# Mutating a minibinder against a bacterial DUF190 protein

The surface that this binder covers on its target, a bacterial DUF190 domain-containing protein, is mostly helical, with loops at its edge. It mixes nonpolar methionine and isoleucine side chains with polar and charged ones.

Target sequence: MKEYTLYVGLNDKDTKNQKISTIEAYKMVENTLLNNDVEGATIYEGRGIYKHENGIKIRETTLIIKTIMFDEKAENKYIDNLKRVVSILKTTLNQESVAVQVKDINSNLW

Starting binder, 74 residues: SEEEKEAVRREVLRLIAEAGRLTDEKTKDPETRETYRGAVERLRRAVRDDPEMSEAHLREFRGMVRFTIEFVTN

Co-folded model of the target and the binder:
Amino acid sequence: MKEYTLYVGLNDKDTKNQKISTIEAYKMVENTLLNNDVEGATIYEGRGIYKHENGIKIRETTLIIKTIMFDEKAENKYIDNLKRVVSILKTTLNQESVAVQVKDINSNLW
Amino acid sequence: SEEEKEAVRREVLRLIAEAGRLTDEKTKDPETRETYRGAVERLRRAVRDDPEMSEAHLREFRGMVRFTIEFVTN
């Protein structure tokens, strides 16, 4: 089993400010995940802190999306679904990139 | 098929145009309206400018655009 973590910053890449509200961004994330057959995810809200190359310090709200792939036989389909989710969120929220972390896990449903 | 994919692309572009009209008509706050216009334009360019986009990917853009229309109209 693998856990995928997506880090979606909410600051617009061009203005360096958040233009779409956190509530709207949550709804976009939920809708996109459900429409791409990602049936289970946990969404956290975090604070990102960055130092820009020009020395300016930037703070942004970041949505942290955790989801578990239970069936490794469907891994390619799962990855394709998540890539579409990332593409759609980057486009809608005007993000330069979305960091993706993959971790091997031992998980069970109780 | 390529014909089915391009039919979906045309539908998505039509819905994007609808989202734009509804944004202009229904979103009264100027800053919010400009933000939604930006998102609509980015969606339009993504769909128009990638001839290699798969039919499945186009259908997912269709879903986001349909959601945007519902959001703007409520």

All structures and effects on binding here are computed rather than measured, so they may be mistaken.

At the start, the binder's second helix touches target Lys19, Glu24, Thr91, Thr92 and Asn94. Its third helix lies across two helical stretches of the target, Glu24 to Asn36 and Arg84 to Thr91. Each round mutates the incumbent, meaning the best binder so far, and is judged against it.

## Round 1: aspartate in place of His57, asparagine in place of Gly63

What follows from these two mutations in the third helix?

Prediction: The pair is predicted to be very harmful, and the starting design stays. His57 rests against target Arg84 and hydrogen-bonds to Ser87, while Gly63 grazes target Asn31 and Asn35. The variant cannot be placed reliably. Losing the histidine ring or crowding the space at position 63 could be responsible.

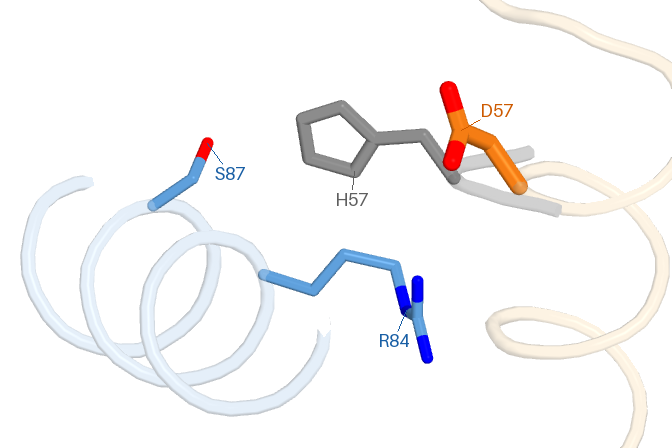
Aspartate in place of His57 near target Arg84 and Ser87, with the old side chain gray, the new one orange and target residues blue. In every panel, a dashed line is a polar contact in that particular model; the description keeps to bonds found in a majority of the models.

## Round 2: isoleucine in place of Thr35, tyrosine in place of Phe61

How does the binder fare with a mutation in each contacting helix?

Prediction: Predicted affinity is far lower, so neither is kept. Thr35 lies against target Lys19, and Phe61 against target Ile88 and Thr91, but the variant has no dependable bound arrangement. Burying a tyrosine hydroxyl may be costly, though the two effects cannot be separated.

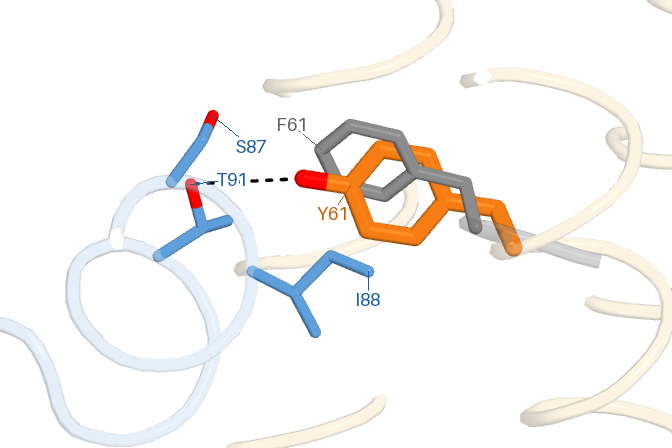
Tyrosine in place of Phe61, with target Ser87, Ile88 and Thr91.

## Round 3: tryptophan in place of His57, histidine in place of Phe67

What happens when two rings on the third helix change?

Prediction: Together they are predicted to weaken binding greatly, and both are dropped. His57 meets target Arg84 and Ser87, and Phe67 covers target Lys27, Met28 and Asn31. The new contacts are uncertain. Tryptophan may be too bulky, or histidine too polar beside the methionine.

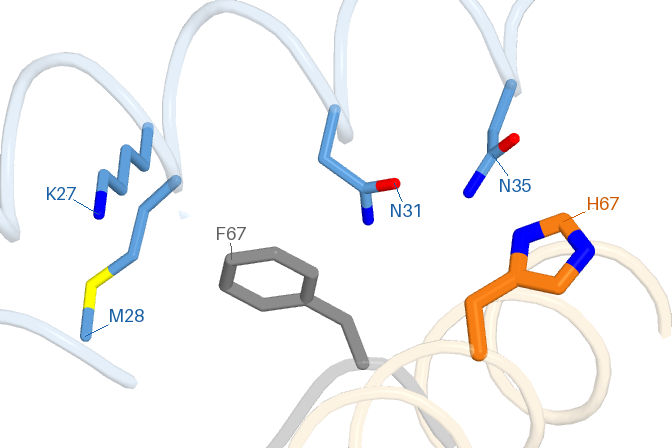
Histidine in place of Phe67, overlaid on the earlier design's pose, with target Lys27, Met28, Asn31 and Asn35.

## Round 4: threonine in place of Ala56

Does a somewhat larger side chain matter at this third-helix position?

Prediction: It is predicted to be harmful, so alanine stays. Ala56 only brushes target Arg84, and the variant's position on the target is unclear. Contacts explain little here, although threonine branches close to the backbone and may suit the helix less well.

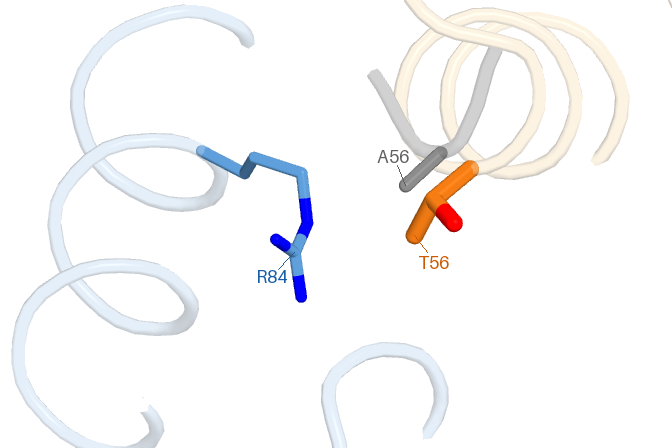
Threonine in place of Ala56, with target Arg84.

## Round 5: leucine in place of Phe67

How does an aliphatic side chain compare with this third-helix ring?

Prediction: Predicted affinity is far higher, and this variant becomes the incumbent. Leucine covers the same target residues, Lys27, Met28 and Asn31. Elsewhere, binder Glu60 gains packing and a hydrogen bond with target Thr32, and binder Phe71 reaches target Lys27, while binder Phe61 leaves target Thr91. A smaller side chain that is still nonpolar plausibly lets the helix settle better.

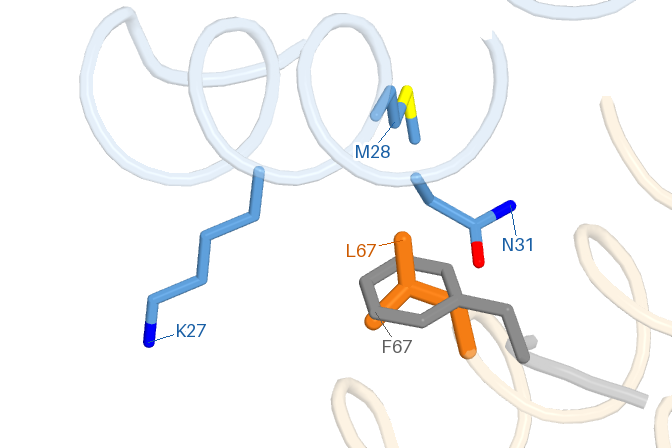
Leucine in place of Phe67, with target Lys27, Met28 and Asn31.

## Round 6: glutamate in place of Thr35

What does a negative charge do at this second-helix position?

Prediction: It is predicted to weaken binding sharply and is discarded. In the incumbent, Thr35 lies against target Lys19 and Ile20; with glutamate, no trustworthy complex emerges. The nearby lysine might be expected to welcome an acid, so the contacts offer no clear explanation.

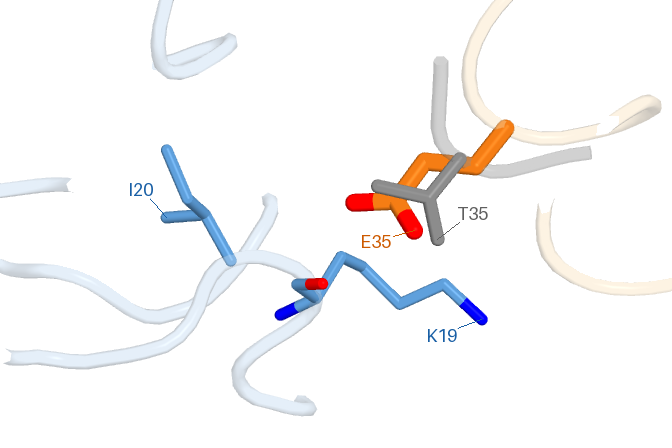
Glutamate in place of Thr35, with target Lys19 and Ile20.

## Round 7: arginine in place of Thr32

What comes of a long, positive side chain early in the second helix?

Prediction: The mutation is predicted to be helpful and joins Leu67 in the incumbent. Binder Thr32 has no lasting contact with the target, whereas arginine forms a salt bridge with target Glu24. Binder Tyr36 also gains packing against target Met28. Arginine's reach probably recruits a partner too distant for threonine.

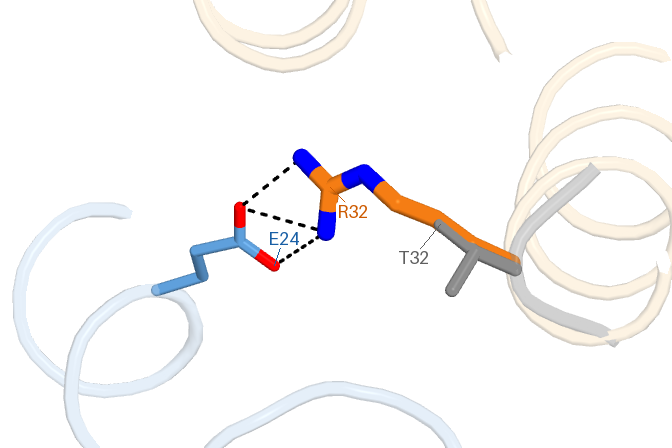
Arginine in place of binder Thr32, with target Glu24.

## Round 8: valine in place of Ala39, glycine in place of Glu60

What if the second helix gains bulk while the third loses a side chain?

Prediction: The pair is predicted to strengthen binding, and both mutations carry forward. Ala39 skims target Thr92, and valine skims Ile20 as well. Glu60 hydrogen-bonds to target Thr32 and Asn36 and leans on Thr32 and Ile88, while glycine only grazes Asn35, Asn36 and Ile88.

Nearby, binder His57 gains target Ile88, binder Phe61 regains target Thr91, and the backbone of binder Gly63 hydrogen-bonds to target Asn31. Binder Thr35 and Leu43 lose their packing against target Ile20 and Thr91, respectively. Removing glutamate may let the third helix sit closer, but neither mutation can take the credit alone.

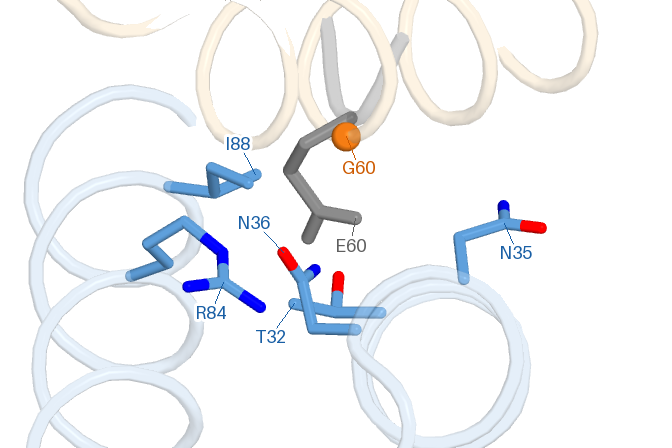
Glycine in place of Glu60, with target Thr32, Asn35, Asn36, Arg84 and Ile88.

## Round 9: alanine in place of Gly63

What does an added methyl group do on the third helix?

Prediction: It is predicted to be harmless but no better, so glycine stays. Alanine preserves the backbone hydrogen bond to target Asn31 and adds contact with Asn35. There seems to be room for a small side chain, with little reward for filling it.

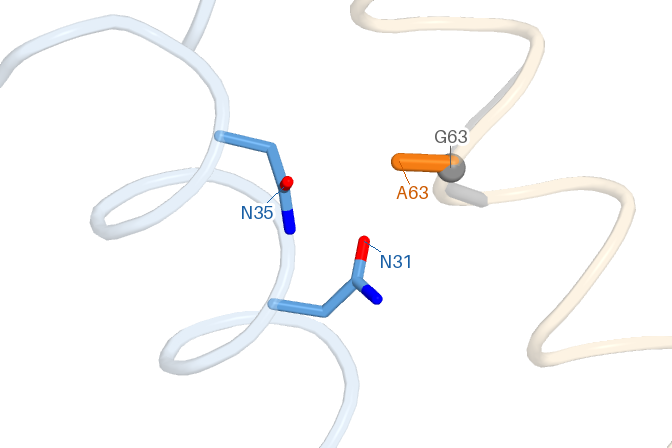
Alanine in place of Gly63, with target Asn31 and Asn35.

## Round 10: tyrosine in place of Arg32, glutamine in place of Phe71

What if the second helix gains a ring and the third loses one?

Prediction: Predicted affinity is about the same, and the incumbent stands. Arg32's salt bridge to target Glu24 gives way to a hydrogen bond and packing from tyrosine. Phe71 covers target Glu24, Lys27 and Met28, whereas glutamine touches Glu24 and hydrogen-bonds to its backbone. Binder Tyr36 also settles against Glu24. These new contacts may offset the lost ones.

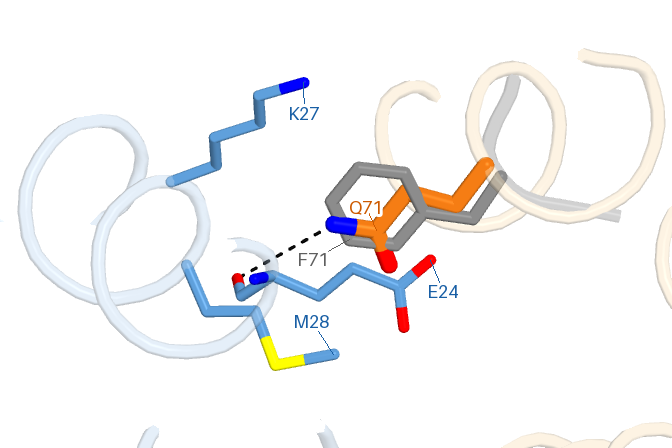
Glutamine in place of Phe71, with target Glu24, Lys27 and Met28.

## Round 11: glutamate in place of Lys28

Does reversing a charge in a binder loop matter?

Prediction: The reversal is predicted to be harmless, and the incumbent is retained. Neither lysine nor glutamate holds a contact with the target, which probably explains the indifference.

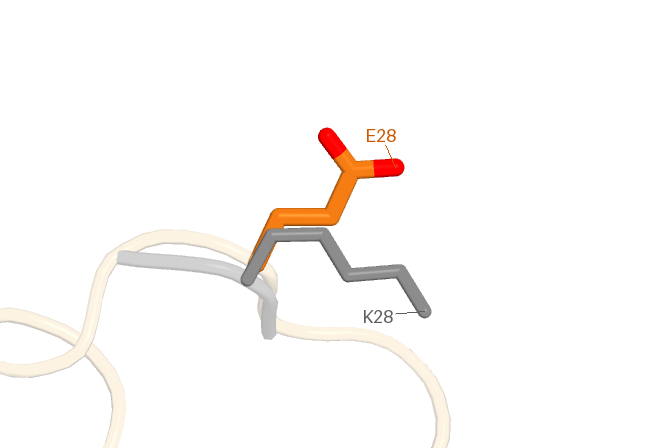
Glutamate in place of Lys28, with no target residue close enough to draw.

## Round 12: leucine in place of Val39

How does a longer nonpolar side chain fare on the second helix?

Prediction: Modelled binding hardly changes, so valine remains. Where valine skims target Ile20 and Thr92, leucine presses against Met28 and Thr92. Binder Thr35 and Leu43 gain target Ile20 and Thr92, respectively, but binder Tyr36 loses Met28. The packing seems rearranged without net benefit.

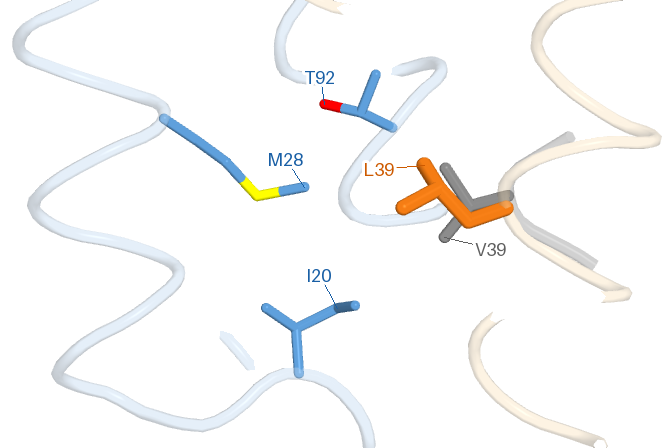
Leucine in place of Val39, with target Ile20, Met28 and Thr92.

## Round 13: threonine in place of Ser54

What does branching do in the loop before the third helix?

Prediction: It is predicted to be neutral and is not adopted. Both side chains make only glancing contact with target Arg84, so the extra methyl group apparently has little to engage.

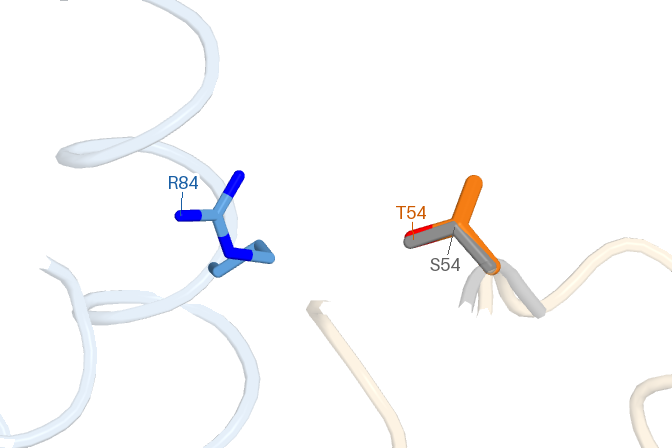
Threonine in place of Ser54, with target Arg84.

## Round 14: tyrosine in place of Phe71

What is the effect of a ring hydroxyl late in the third helix?

Prediction: Expected affinity stays level, and phenylalanine is kept. Tyrosine still covers target Glu24 and Met28 and adds a hydrogen bond to the Glu24 backbone. However, contact with target Lys27 disappears, as does binder Gly63's bond to target Asn31. Gains and losses may cancel.

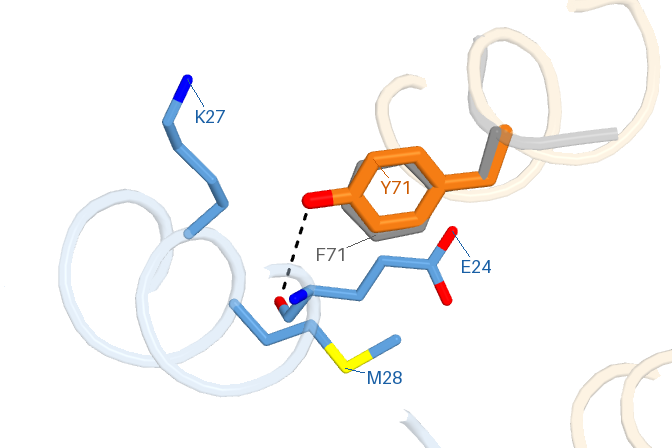
Tyrosine in place of Phe71, with target Glu24, Lys27 and Met28.

## Round 15: arginine in place of Lys5, valine in place of Thr27

How do mutations in the first helix and a loop affect the design?

Prediction: The pair is predicted to be harmless, with no change of incumbent. Neither position engages the target steadily before or after, so both appear to lie outside the interface.

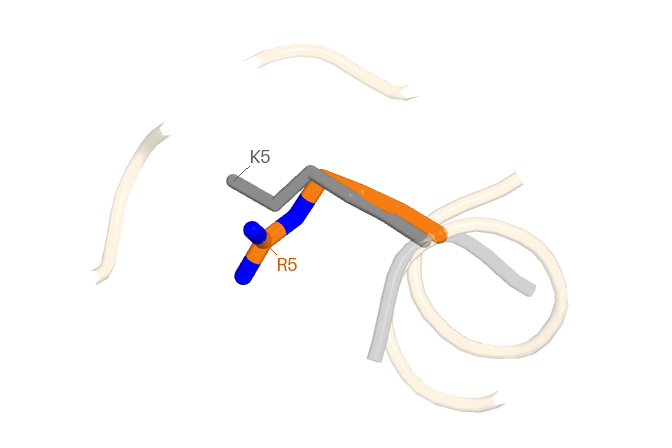
Arginine in place of Lys5, with no target residue near enough to show.

## Round 16: serine in place of Arg42

What happens when a long second-helix side chain is shortened?

Prediction: Predicted affinity is essentially unchanged, and arginine stays. Arg42 hydrogen-bonds to the backbone of target Thr91 and Thr92 and rests on Asn94. Serine simply touches Thr91, as binder Ala46 now does too. The new packing may compensate, or arginine's bonds may be worth little in competition with water.

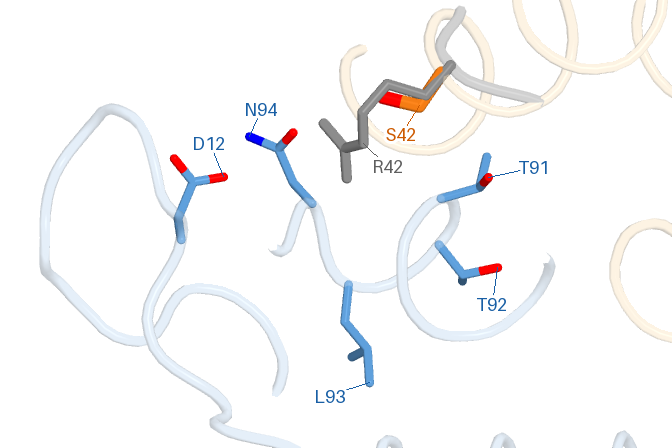
Serine in place of Arg42, with target Asp12, Thr91, Thr92, Leu93 and Asn94.

## Round 17: glutamine in place of Thr35

How does a neutral amide fare at this second-helix position?

Prediction: It is predicted to be harmless, though it is not carried forward. Glutamine keeps threonine's contact with target Lys19 and adds Ile20. Since glutamate is similar in size, its poor showing may reflect charge, although it was tried on an earlier incumbent.

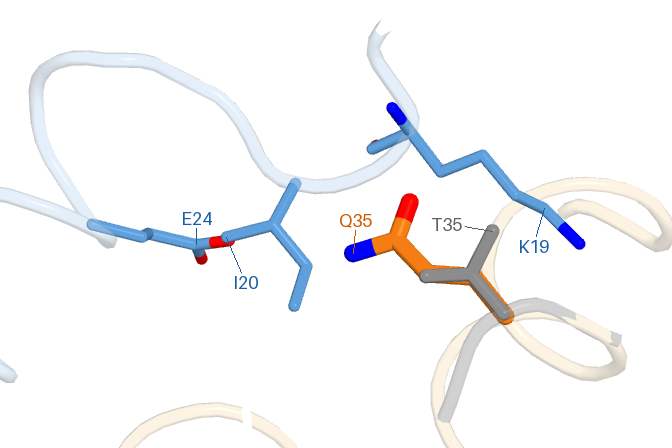
Glutamine in place of Thr35, with target Lys19, Ile20 and Glu24.

## Round 18: tyrosine in place of Ala56

What does a large ring do early in the third helix?

Prediction: Computed binding is much the same, so alanine remains. Ala56 now rests against target Arg84, and tyrosine does likewise. Bulk alone therefore seems an unlikely reason for threonine's earlier cost, which may instead reflect branching or the different incumbent.

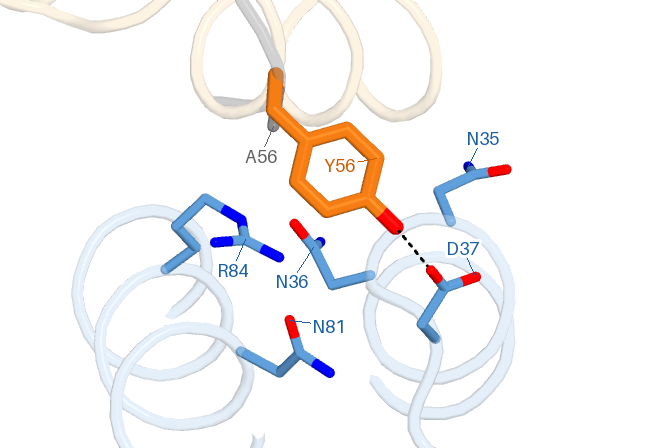
Tyrosine in place of Ala56, with target Asn35, Asn36, Asp37, Asn81 and Arg84.

## The resulting design

The best design overall is the incumbent from round 8, with predicted affinity far higher than at the start and a confidently modelled interface. It carries arginine in place of Thr32, valine in place of Ala39, glycine in place of Glu60 and leucine in place of Phe67.

Final sequence: SEEEKEAVRREVLRLIAEAGRLTDEKTKDPERRETYRGVVERLRRAVRDDPEMSEAHLRGFRGMVRLTIEFVTN

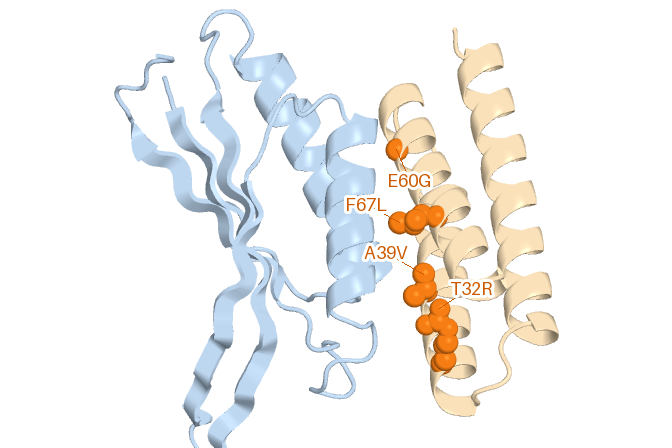
The whole final complex, with the target pale blue, the binder pale orange and side chains that differ from the start as orange spheres.

## What this target wants from a binder

The predictions favor a nonpolar face on the third helix, with binder Phe61, Met64 and Leu67 covering the patch around target Met28 and Ile88. The clearest preference is for leucine over phenylalanine at position 67. Binder His57 flanks this face at target Arg84 and Ser87, and binder Phe71 at target Glu24, where tyrosine serves about equally. Small residues suit binder positions 60 and 63: glycine at 60 is favored together with valine at 39, and 63 accepts glycine or alanine.

On the second helix, the predictions favor a side chain at position 32 that reaches and bonds to target Glu24. Arginine does so, as does tyrosine when paired with glutamine at 71. Binder Tyr36 also hydrogen-bonds to that glutamate, while binder Glu31 and Thr35 meet target Lys19. Position 35 suits a neutral polar residue, and position 42 can do without arginine.

The predictions argue against glutamate at 35 and threonine at 56. They also disfavor three pairs whose members were not tried alone: Asp57 with Asn63, Ile35 with Tyr61, and Trp57 with His67. The mutations tried in the binder's loops and first helix leave predicted affinity about where it is.